Student: The target is a DUF302 domain-containing protein from Gammaproteobacteria, and this is the sequence used: MIYKKQTAKSVTTAFEAMQAAVKAHGFGVLHTYDFKQTLADKGFPLAHGCIVMEVCNPKQASEVLAMDMALNMALPCRVSIYEQDGTTWIGMVPPTEQLSLISGDERIAEAARGVEAAMKEMIDEAA
The binder is a nanobody, a single antibody domain, and it starts as: EVQLVESGGGLVQPGGSLRLSCTTSTSFSRVFMMGWYRQAPGKQRELVASIGSDGDTYYADSMKGRFTISRDNARNTVFLEMNNLTTEDTAVYYCNARVRESGGRLEDYWGQGTQVTVSS

In silico complex, binder last:
């Protein structure tokens, strides 16, 4: 279901490590959200840090969208860095799970497995 | 709209030290993380060190033990202390700030860079 790893790093240093891992695998970070701060700015305090990163390989994204534009609804890949019960976690809902909700095409399933393997390596390296 | 002003670069002999500083035009209360990156001729820009709003620091493996990042919240300034410099440290050093913008996004801002040259 969910792929996650705990880390001894803080949210801020786990974020920096994840940035480095994404770059090392030829992926990019499109946008990053500080969810705790966003909620606090709207008057809804959250006690725990939560950073959300949108991770993308533009070439692979272009290829899958050429097969089925509906796949945009599960892109880009999302990785979260968050605090829970005194522990920092890095995790995701795996790409294979998200893309299979939209398409049964085996070519898309194969692409999703490749992205997922890379994303698991990134998370393992950053943790 | 956020401006970063670096200073402290220059020419130094091998074994020498430099202190870089970077001042932001925005309050550190809006800054998620500050960092220093460098780019040597013909190389890609690489992380040197970063410091989070929580004060926690992150160093590239090659920089550990020689470089120290710190911050002064009252002056919206981040520092990089560089010791035992070698010619391999010659590069343009860029300040980076990851700022919390409205809408919840973290946005990267970059300074213009300051040249550090290590040469006898």
């Amino acid at each position: 279901m969910i792929y996650k790893k705990q880390t001894a790093k803080s949210v801020t240093t786990a974020f920096e490590a994840m940035q480095a891992a994404v770059k090392a695998h030829g992926f990019g970070v499109l946008h990053t959200y500080d969810f705790k701060q966003t909620l606090a700015d709207k008057g809804f305090p959250l006690a725990h840090g939560c950073i959300v990163m949108e991770v993308c390989n533009p070439k692979q994204a272009s290829e899958v969208l050429a097969m089925d534009m509906a796949l945009n609804m599960a892109l880009p890949c999302r990785v979260s860095i968050y605090e829970q019960d005194g522990t920092t976690w890095i995790g995701m809902v795996p790409p294979t799970e998200q893309l299979s909700l939209i398409s049964g095409d085996e070519r898309i399933a194969e692409a999703a497995r490749g992205v997922e393997a890379a994303m698991k390596e990134m998370i393992d390296e950053a943790a | 709209e956020v401006q970063l002003v670096e200073s402290g670069g220059g020419l130094v002999q091998p074994g020498g030290s430099l202190r870089l500083s970077c001042t932001t035009s925005t309050s550190f209360s809006r800054v998620f993380m500050m960092g220093w990156y460098r780019q040597a001729p013909g190389k890609q820009r690489e992380l040197v060190a970063s410091i989070g709003s929580d004060g926690d620091t992150y160093y590239a493996d090659s920089m550990k033990g020689r470089f120290t990042i710190s911050r002064d919240n009252a002056r919206n300034t981040v520092f990089l202390e560089m010791n035992n410099l070698t010619t391999e440290d010659t590069a343009v050093y860029y300040c980076n700030a990851r700022v919390r913008e409205s809408g919840g996004r973290l946005e990267d801002y970059w300074g213009q860079g300051t040249q550090v040259t290590v040469s006898s």
How does it sit on the target?

Tutor: Residues are counted straight along each chain, not by an antibody scheme. All three binding loops (CDRs) take part. In CDR1, Phe32 packs against the target's Thr12, Phe15 and Ile51, while Met33 lies against Thr12, Phe15 and Glu16. In CDR2, Asp54 hydrogen-bonds to Thr12, Asp56 hydrogen-bonds to Ser10, and Tyr58 covers Thr13, Glu16 and Ala17. In CDR3, Arg98 forms a salt bridge with Glu16 and Arg100 forms one with Asp34. The backbones of Gly104 and Leu106 pair with those of the target's Asp34 and Thr32, strand residues. So one face of a target helix and the edge of a strand carry most of the contact.

Student: How far can I trust the effects we discuss?

Tutor: The structures are modelled, and every effect is a computed interface score from a structure prediction model; no experiment has confirmed any of it.

Student: Take the first candidate, arginine in place of Tyr58. What happens at that CDR2 position?

Tutor: Predicted affinity is much lower, so the parent sequence stays as it is. Tyr58 lays its ring over Thr13, Glu16 and Ala17 of the target helix. With Arg58, the model no longer settles on a reliable placement. Probably the flat aromatic surface matters here, and a flexible charged chain doesn't replace it.

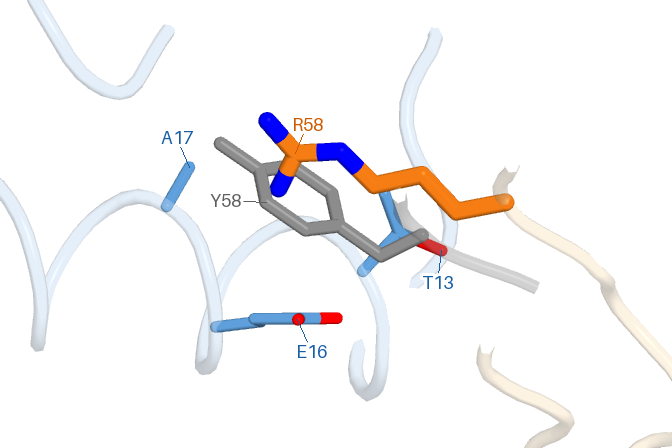
Arginine in place of Tyr58 in the binder (old side chain gray, new one orange), with the target's Thr13, Glu16 and Ala17 in blue. In every panel, a dashed line is a polar contact in that particular model; the text follows the consensus of the predictions, so the two can differ.

Student: The next candidate carries two substitutions: leucine in place of Ser50 in CDR2, and histidine in place of Gly104 in CDR3.

Tutor: Predicted affinity decreases sharply, and neither is kept. Ser50 only grazes the target's Glu16, whereas Gly104 pairs backbone to backbone with Asp34. The predicted complex loses its definition with both changes present. Greasy leucine near an acid and a bulky ring beside the strand are both plausible culprits, but this pair can't separate them.

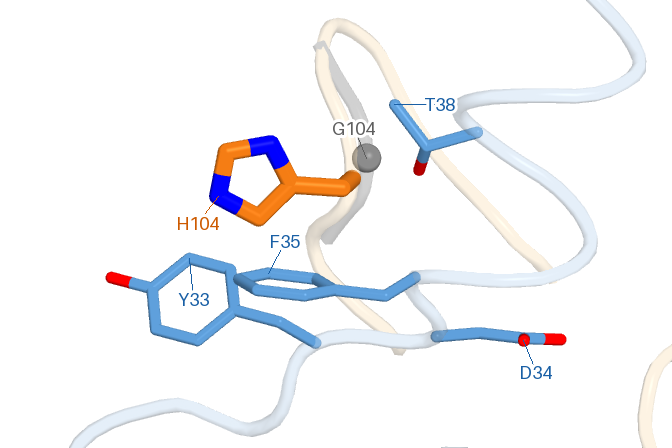
Histidine in place of Gly104 in the binder, near the target's Tyr33, Asp34, Phe35 and Thr38.

Student: Now another pair in CDR2: arginine in place of Ser53, and valine in place of Tyr58.

Tutor: Much lower predicted affinity again, so the parent sequence is unchanged. Ser53 has only a marginal contact with the target's Thr12, while Tyr58 has the broad one already described. The model cannot place this version dependably. Valine has no aromatic ring to cover the helix, which may contribute, though Arg53 could share the blame.

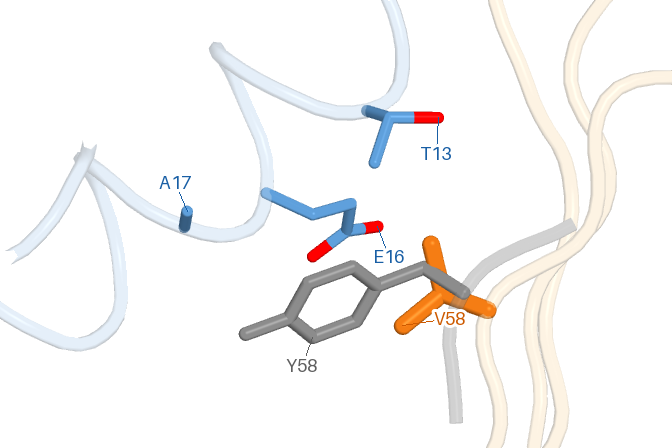
Valine in place of Tyr58 in the binder, with the target's Thr13, Glu16 and Ala17.

Student: What about glutamate in place of Gly104, on its own?

Tutor: Predicted affinity drops steeply, and the glycine stays. Its backbone pairing with the target's Asp34 is no longer seen in any trustworthy pose. An added acid close to Asp34 would likely be repelled, as like charges are.

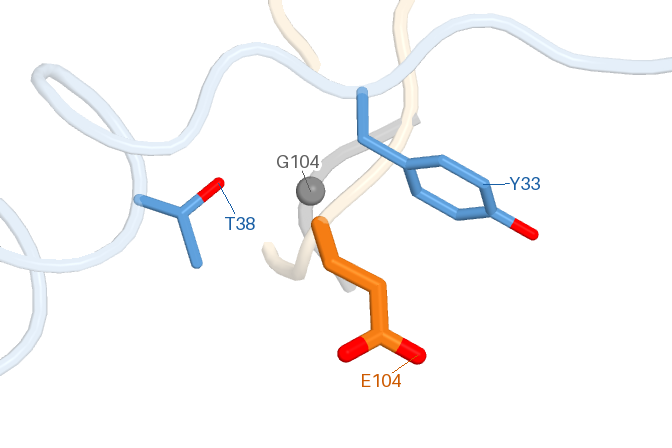
Glutamate in place of Gly104 in the binder, near the target's Tyr33 and Thr38.

Student: Glycine in place of Asp56, then. That residue hydrogen-bonds to the target's Ser10 and packs against Thr13.

Tutor: Predicted affinity is higher, and Gly56 joins the parent sequence. Gly56 itself only brushes Ser10, Thr12 and Thr13, so the direct contact shrinks. Around it, though, Ser50 now hydrogen-bonds to the target's Glu16, and the Asp54 side chain reaches the backbone of Val11 and Thr12. Tyr37 gives up its hydrogen bond to Glu16. Perhaps the neighbours' new polar contacts outweigh the ones lost.

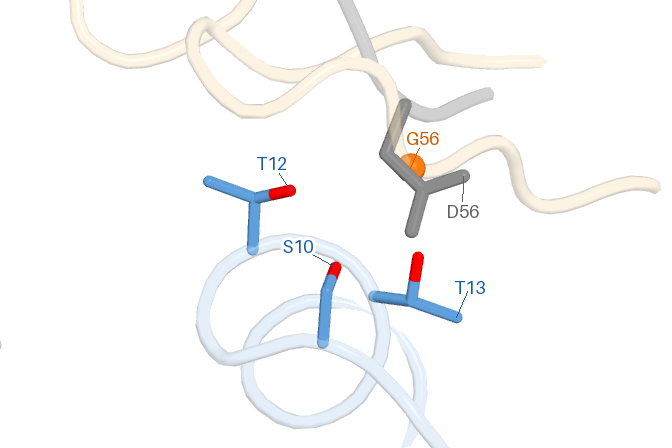
Glycine in place of Asp56 in the binder, with the target's Ser10, Thr12 and Thr13.

Student: With glycine now at 56, how does valine in place of Gly56 do?

Tutor: Predicted affinity is much lower, and Gly56 remains. The light touch on Ser10, Thr12 and Thr13 gives way to a complex the model can't pin down. A greasy side chain facing these hydroxyl-bearing residues is a likely mismatch.

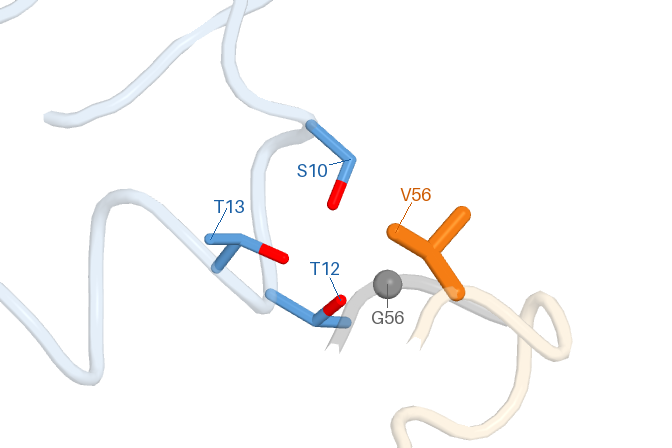
Valine in place of Gly56 in the binder, with the target's Ser10, Thr12 and Thr13.

Student: Next, two substitutions in different loops: leucine in place of Gly55 in CDR2, and isoleucine in place of Arg100 in CDR3.

Tutor: Predicted affinity increases, and both enter the parent sequence. Leu55, like Gly55, has no lasting contact with the target. Ile100 still packs on the target's Asp34 and Gln37 but gives up the salt bridge to Asp34. Meanwhile the binder's Arg30 now packs on Gln37 and forms a salt bridge with Asp41. That new charge pairing may offset the lost one, but the gain belongs to the pair, since neither change was tried alone.

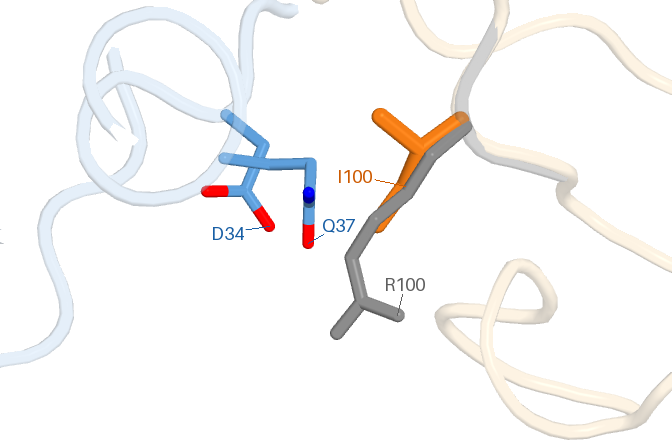
Isoleucine in place of Arg100 in the binder, with the target's Asp34 and Gln37.

Student: Ser50 now hydrogen-bonds to the target's Glu16. What does histidine in place of Ser50 do?

Tutor: It lowers predicted affinity severely, so serine stays. Curiously, His50 keeps the hydrogen bond to Glu16 and packs on it as well. The listed contacts therefore don't explain the loss.

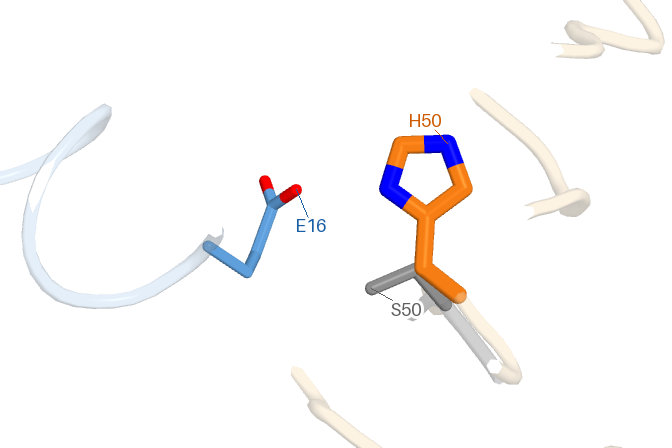
Histidine in place of Ser50 in the binder, with the target's Glu16.

Student: And methionine in place of Glu101 in CDR3?

Tutor: Predicted affinity is essentially unchanged, and the substitution isn't carried forward. Neither Glu101 nor Met101 has a steady contact with the target, which fits the flat result.

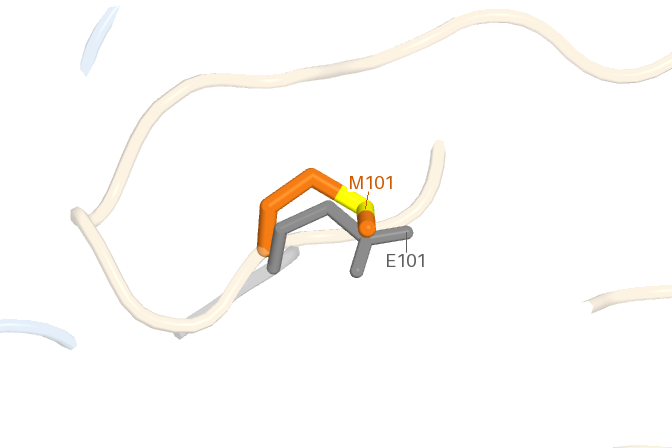
Methionine in place of Glu101 in the binder, with no target residue close enough to be drawn.

Student: Another pair: glutamine in place of Gly56, and isoleucine in place of Leu106 in CDR3.

Tutor: There is no real change in predicted affinity, and the parent sequence stands. Gln56 packs on the target's Ser10. Ile106 keeps its backbone pairing with Thr32 and packs on Thr32 and Asp34, but leaves Phe15. The Arg45 backbone gains a hydrogen bond to Lys23, while Asp54 loses its bonds to the backbone of Val11 and Thr12, and the Thr57 backbone loses its bond to Thr13. Gains and losses may roughly cancel.

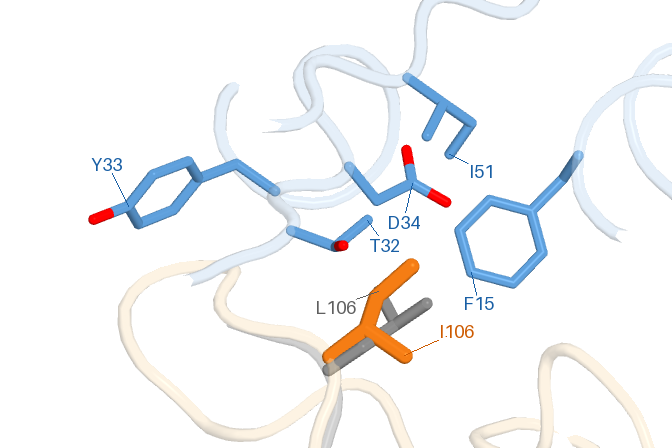
Isoleucine in place of Leu106 in the binder, with the target's Phe15, Thr32, Tyr33, Asp34 and Ile51.

Student: Here both CDR2 glycines change: leucine in place of Gly52, and alanine in place of Gly56.

Tutor: Predicted affinity falls a long way, and both glycines are retained. Gly52 lightly meets the target's Thr12, and Gly56 touches Ser10, Thr12 and Thr13 just as lightly. No dependable arrangement emerges for the double change. Added bulk at 52 may be the problem, but the candidate can't show which substitution does the damage.

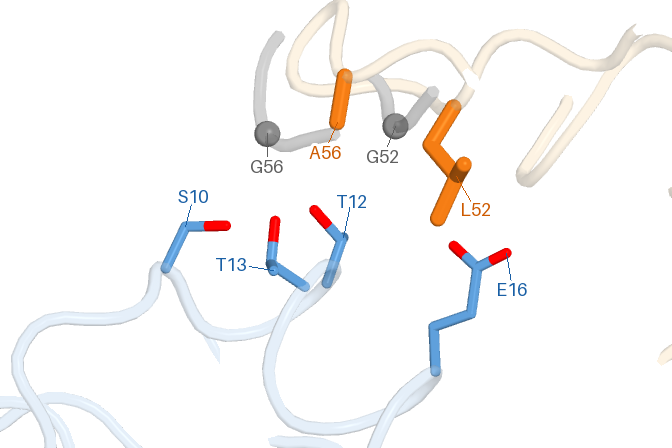
Leucine in place of Gly52 and alanine in place of Gly56 in the binder, with the target's Ser10, Thr12, Thr13 and Glu16.

Student: What about isoleucine in place of Phe28, in CDR1?

Tutor: Predicted affinity stays about level, and Phe28 is kept. Neither side chain makes a steady contact with the target, so little effect is unsurprising.

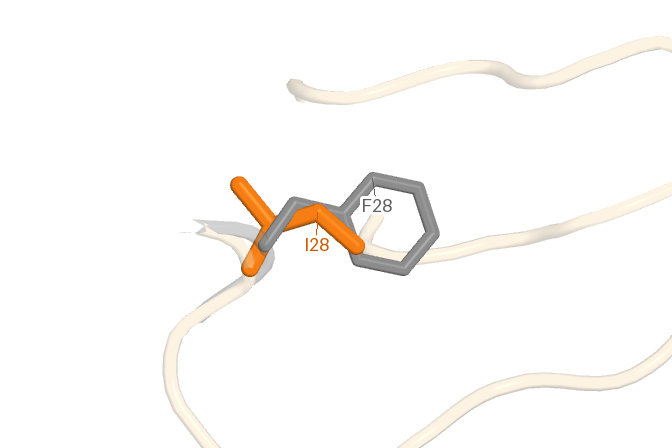
Isoleucine in place of Phe28 in the binder, with no target residue close enough to be drawn.

Student: Can valine in place of Gly52, alone, tell us more about that position?

Tutor: Yes: predicted affinity is much lower with this single substitution, so Gly52 stays. The slight contact with the target's Thr12 is replaced by an unreliable pose. Even a modest side chain probably takes up room that the loop needs close to the helix.

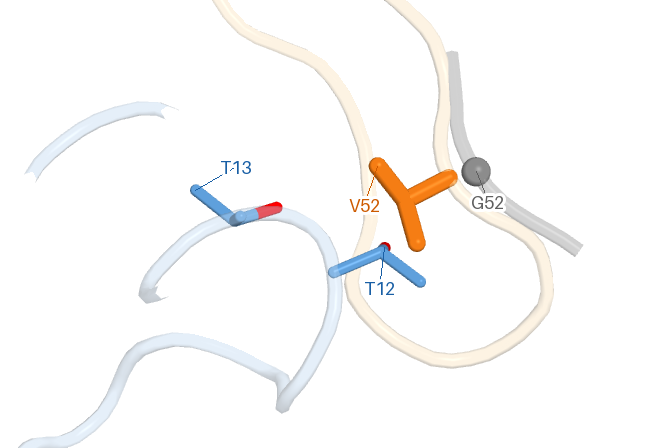
Valine in place of Gly52 in the binder, laid onto the earlier design's pose, with the target's Thr12 and Thr13.

Student: Moving to CDR3, consider phenylalanine in place of Gly103.

Tutor: Predicted affinity is lower, though not among the steepest falls, and glycine remains. Gly103 just reaches the target's Thr38. Phe103 makes a backbone hydrogen bond to Thr38 and packs on Lys42, and the Gly104 backbone also bonds to Thr38. More contacts accompany a poorer prediction, and they don't explain why.

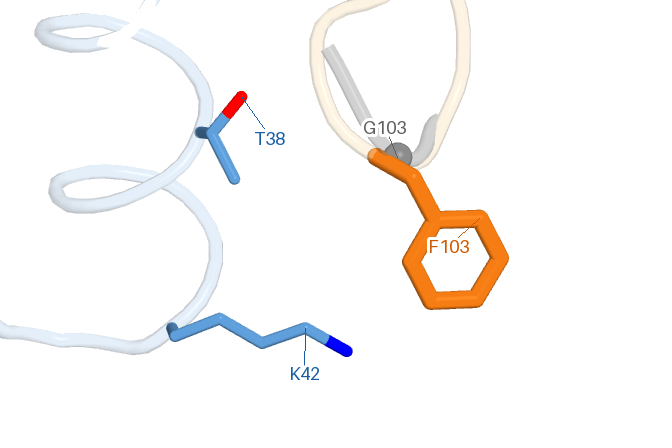
Phenylalanine in place of Gly103 in the binder, with the target's Thr38 and Lys42.

Student: Serine is small. How does it fare in place of Gly104?

Tutor: Badly: predicted affinity decreases greatly, and Gly104 is retained. Ser104 preserves the backbone pairing with the target's Asp34 and adds packing on Thr38, so the contacts don't account for the drop. One inference is that even a small side chain is unwelcome this close to the strand.

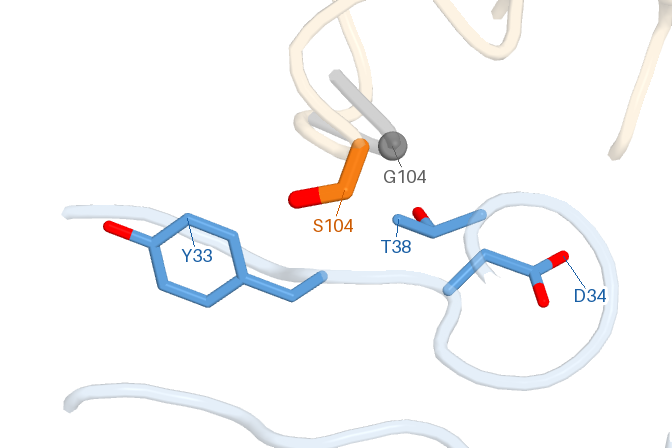
Serine in place of Gly104 in the binder, with the target's Tyr33, Asp34 and Thr38.

Student: Back in CDR2, a pair: asparagine in place of Ser50, and aspartate in place of Gly52.

Tutor: Predicted affinity is far lower, and the parent sequence holds. Ser50's hydrogen bond to the target's Glu16 and Gly52's faint touch on Thr12 both vanish from any convincing pose. A new acid in the neighbourhood of Glu16 could be repelled, but the two effects aren't separated.

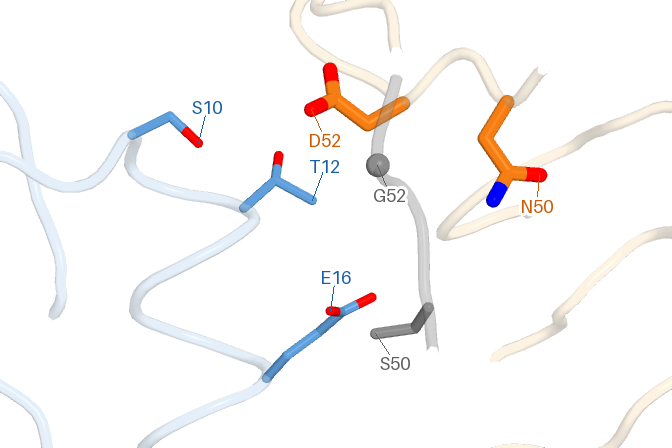
Asparagine in place of Ser50 and aspartate in place of Gly52 in the binder, with the target's Ser10, Thr12 and Glu16.

Student: Last, asparagine in place of Met33 in CDR1, where the methionine packs on the target's Thr12, Phe15 and Glu16.

Tutor: Predicted affinity is higher, and Asn33 is adopted. It exchanges that packing for a hydrogen bond to Glu16. Ser50 now packs on Glu16 instead of hydrogen-bonding to it, and Leu47 no longer packs there. A polar amide probably suits the charged Glu16 better than methionine does.

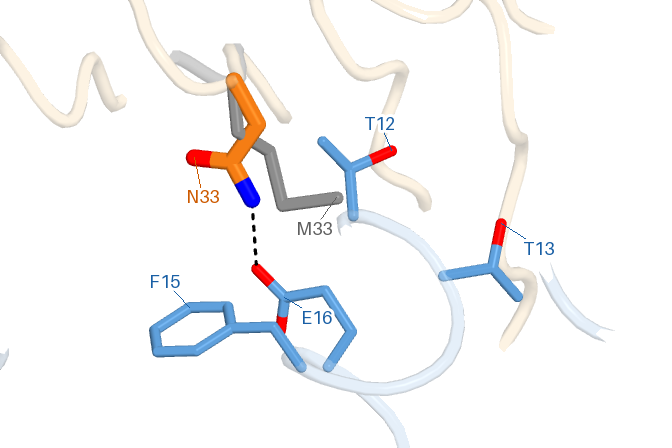
Asparagine in place of Met33 in the binder, with the target's Thr12, Thr13, Phe15 and Glu16.

Student: So which sequence is best overall?

Tutor: This last one, with Asn33, Leu55, Gly56 and Ile100, whose predicted affinity is far higher than the starting design's: EVQLVESGGGLVQPGGSLRLSCTTSTSFSRVFNMGWYRQAPGKQRELVASIGSDLGTYYADSMKGRFTISRDNARNTVFLEMNNLTTEDTAVYYCNARVIESGGRLEDYWGQGTQVTVSS

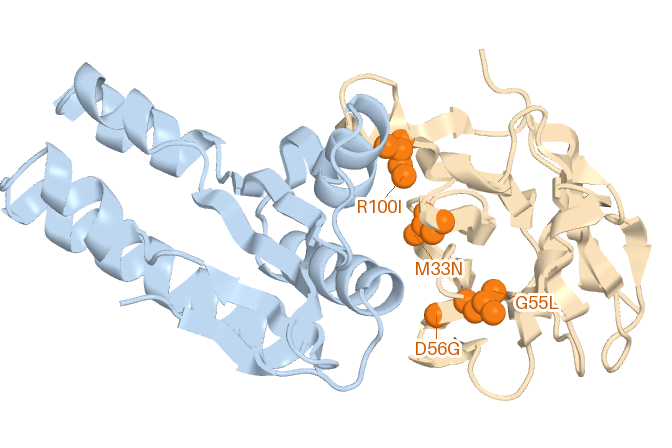
The whole final complex, with the target pale blue, the binder pale orange and the side chains that differ from the start as orange spheres.

Student: What does this target want from a binder, then?

Tutor: The predictions favor an aromatic residue at 58 to cover Thr13, Glu16 and Ala17 on the target helix; arginine fails there alone, and valine fails alongside another change. Around Glu16 they favor polar or positive partners: asparagine at 33, serine at 50 and Arg98 with its salt bridge. Serine at 50 shouldn't be swapped casually, since histidine alone does badly despite keeping its contacts.

Keep glycine at 52, where valine alone is enough to spoil the prediction, and at 104, where glutamate or serine alone does the same. Glycine at 103 is also preferred over phenylalanine. At 56, glycine beats aspartate and valine; glutamine is tolerated alongside isoleucine at 106, and alanine remains unresolved because it was tried only with leucine at 52.

Several contacts persist in the final model without having been tested by substitution: Phe32 against Thr12, Phe15 and Ile51, Asp54 bonding around Ser10 to Thr12, and Arg105 against His31 and Tyr33. They are sensible to preserve, but their importance is an inference. At 100, isoleucine is acceptable together with Leu55, while Arg30 pairs with Asp41; how much each contributes is open. Positions 28 and 101 touch nothing steadily, and the single changes tried there barely matter. Above all, a longer list of contacts doesn't guarantee a better prediction: His50, Phe103 and Ser104 all gain contacts and still lose predicted affinity.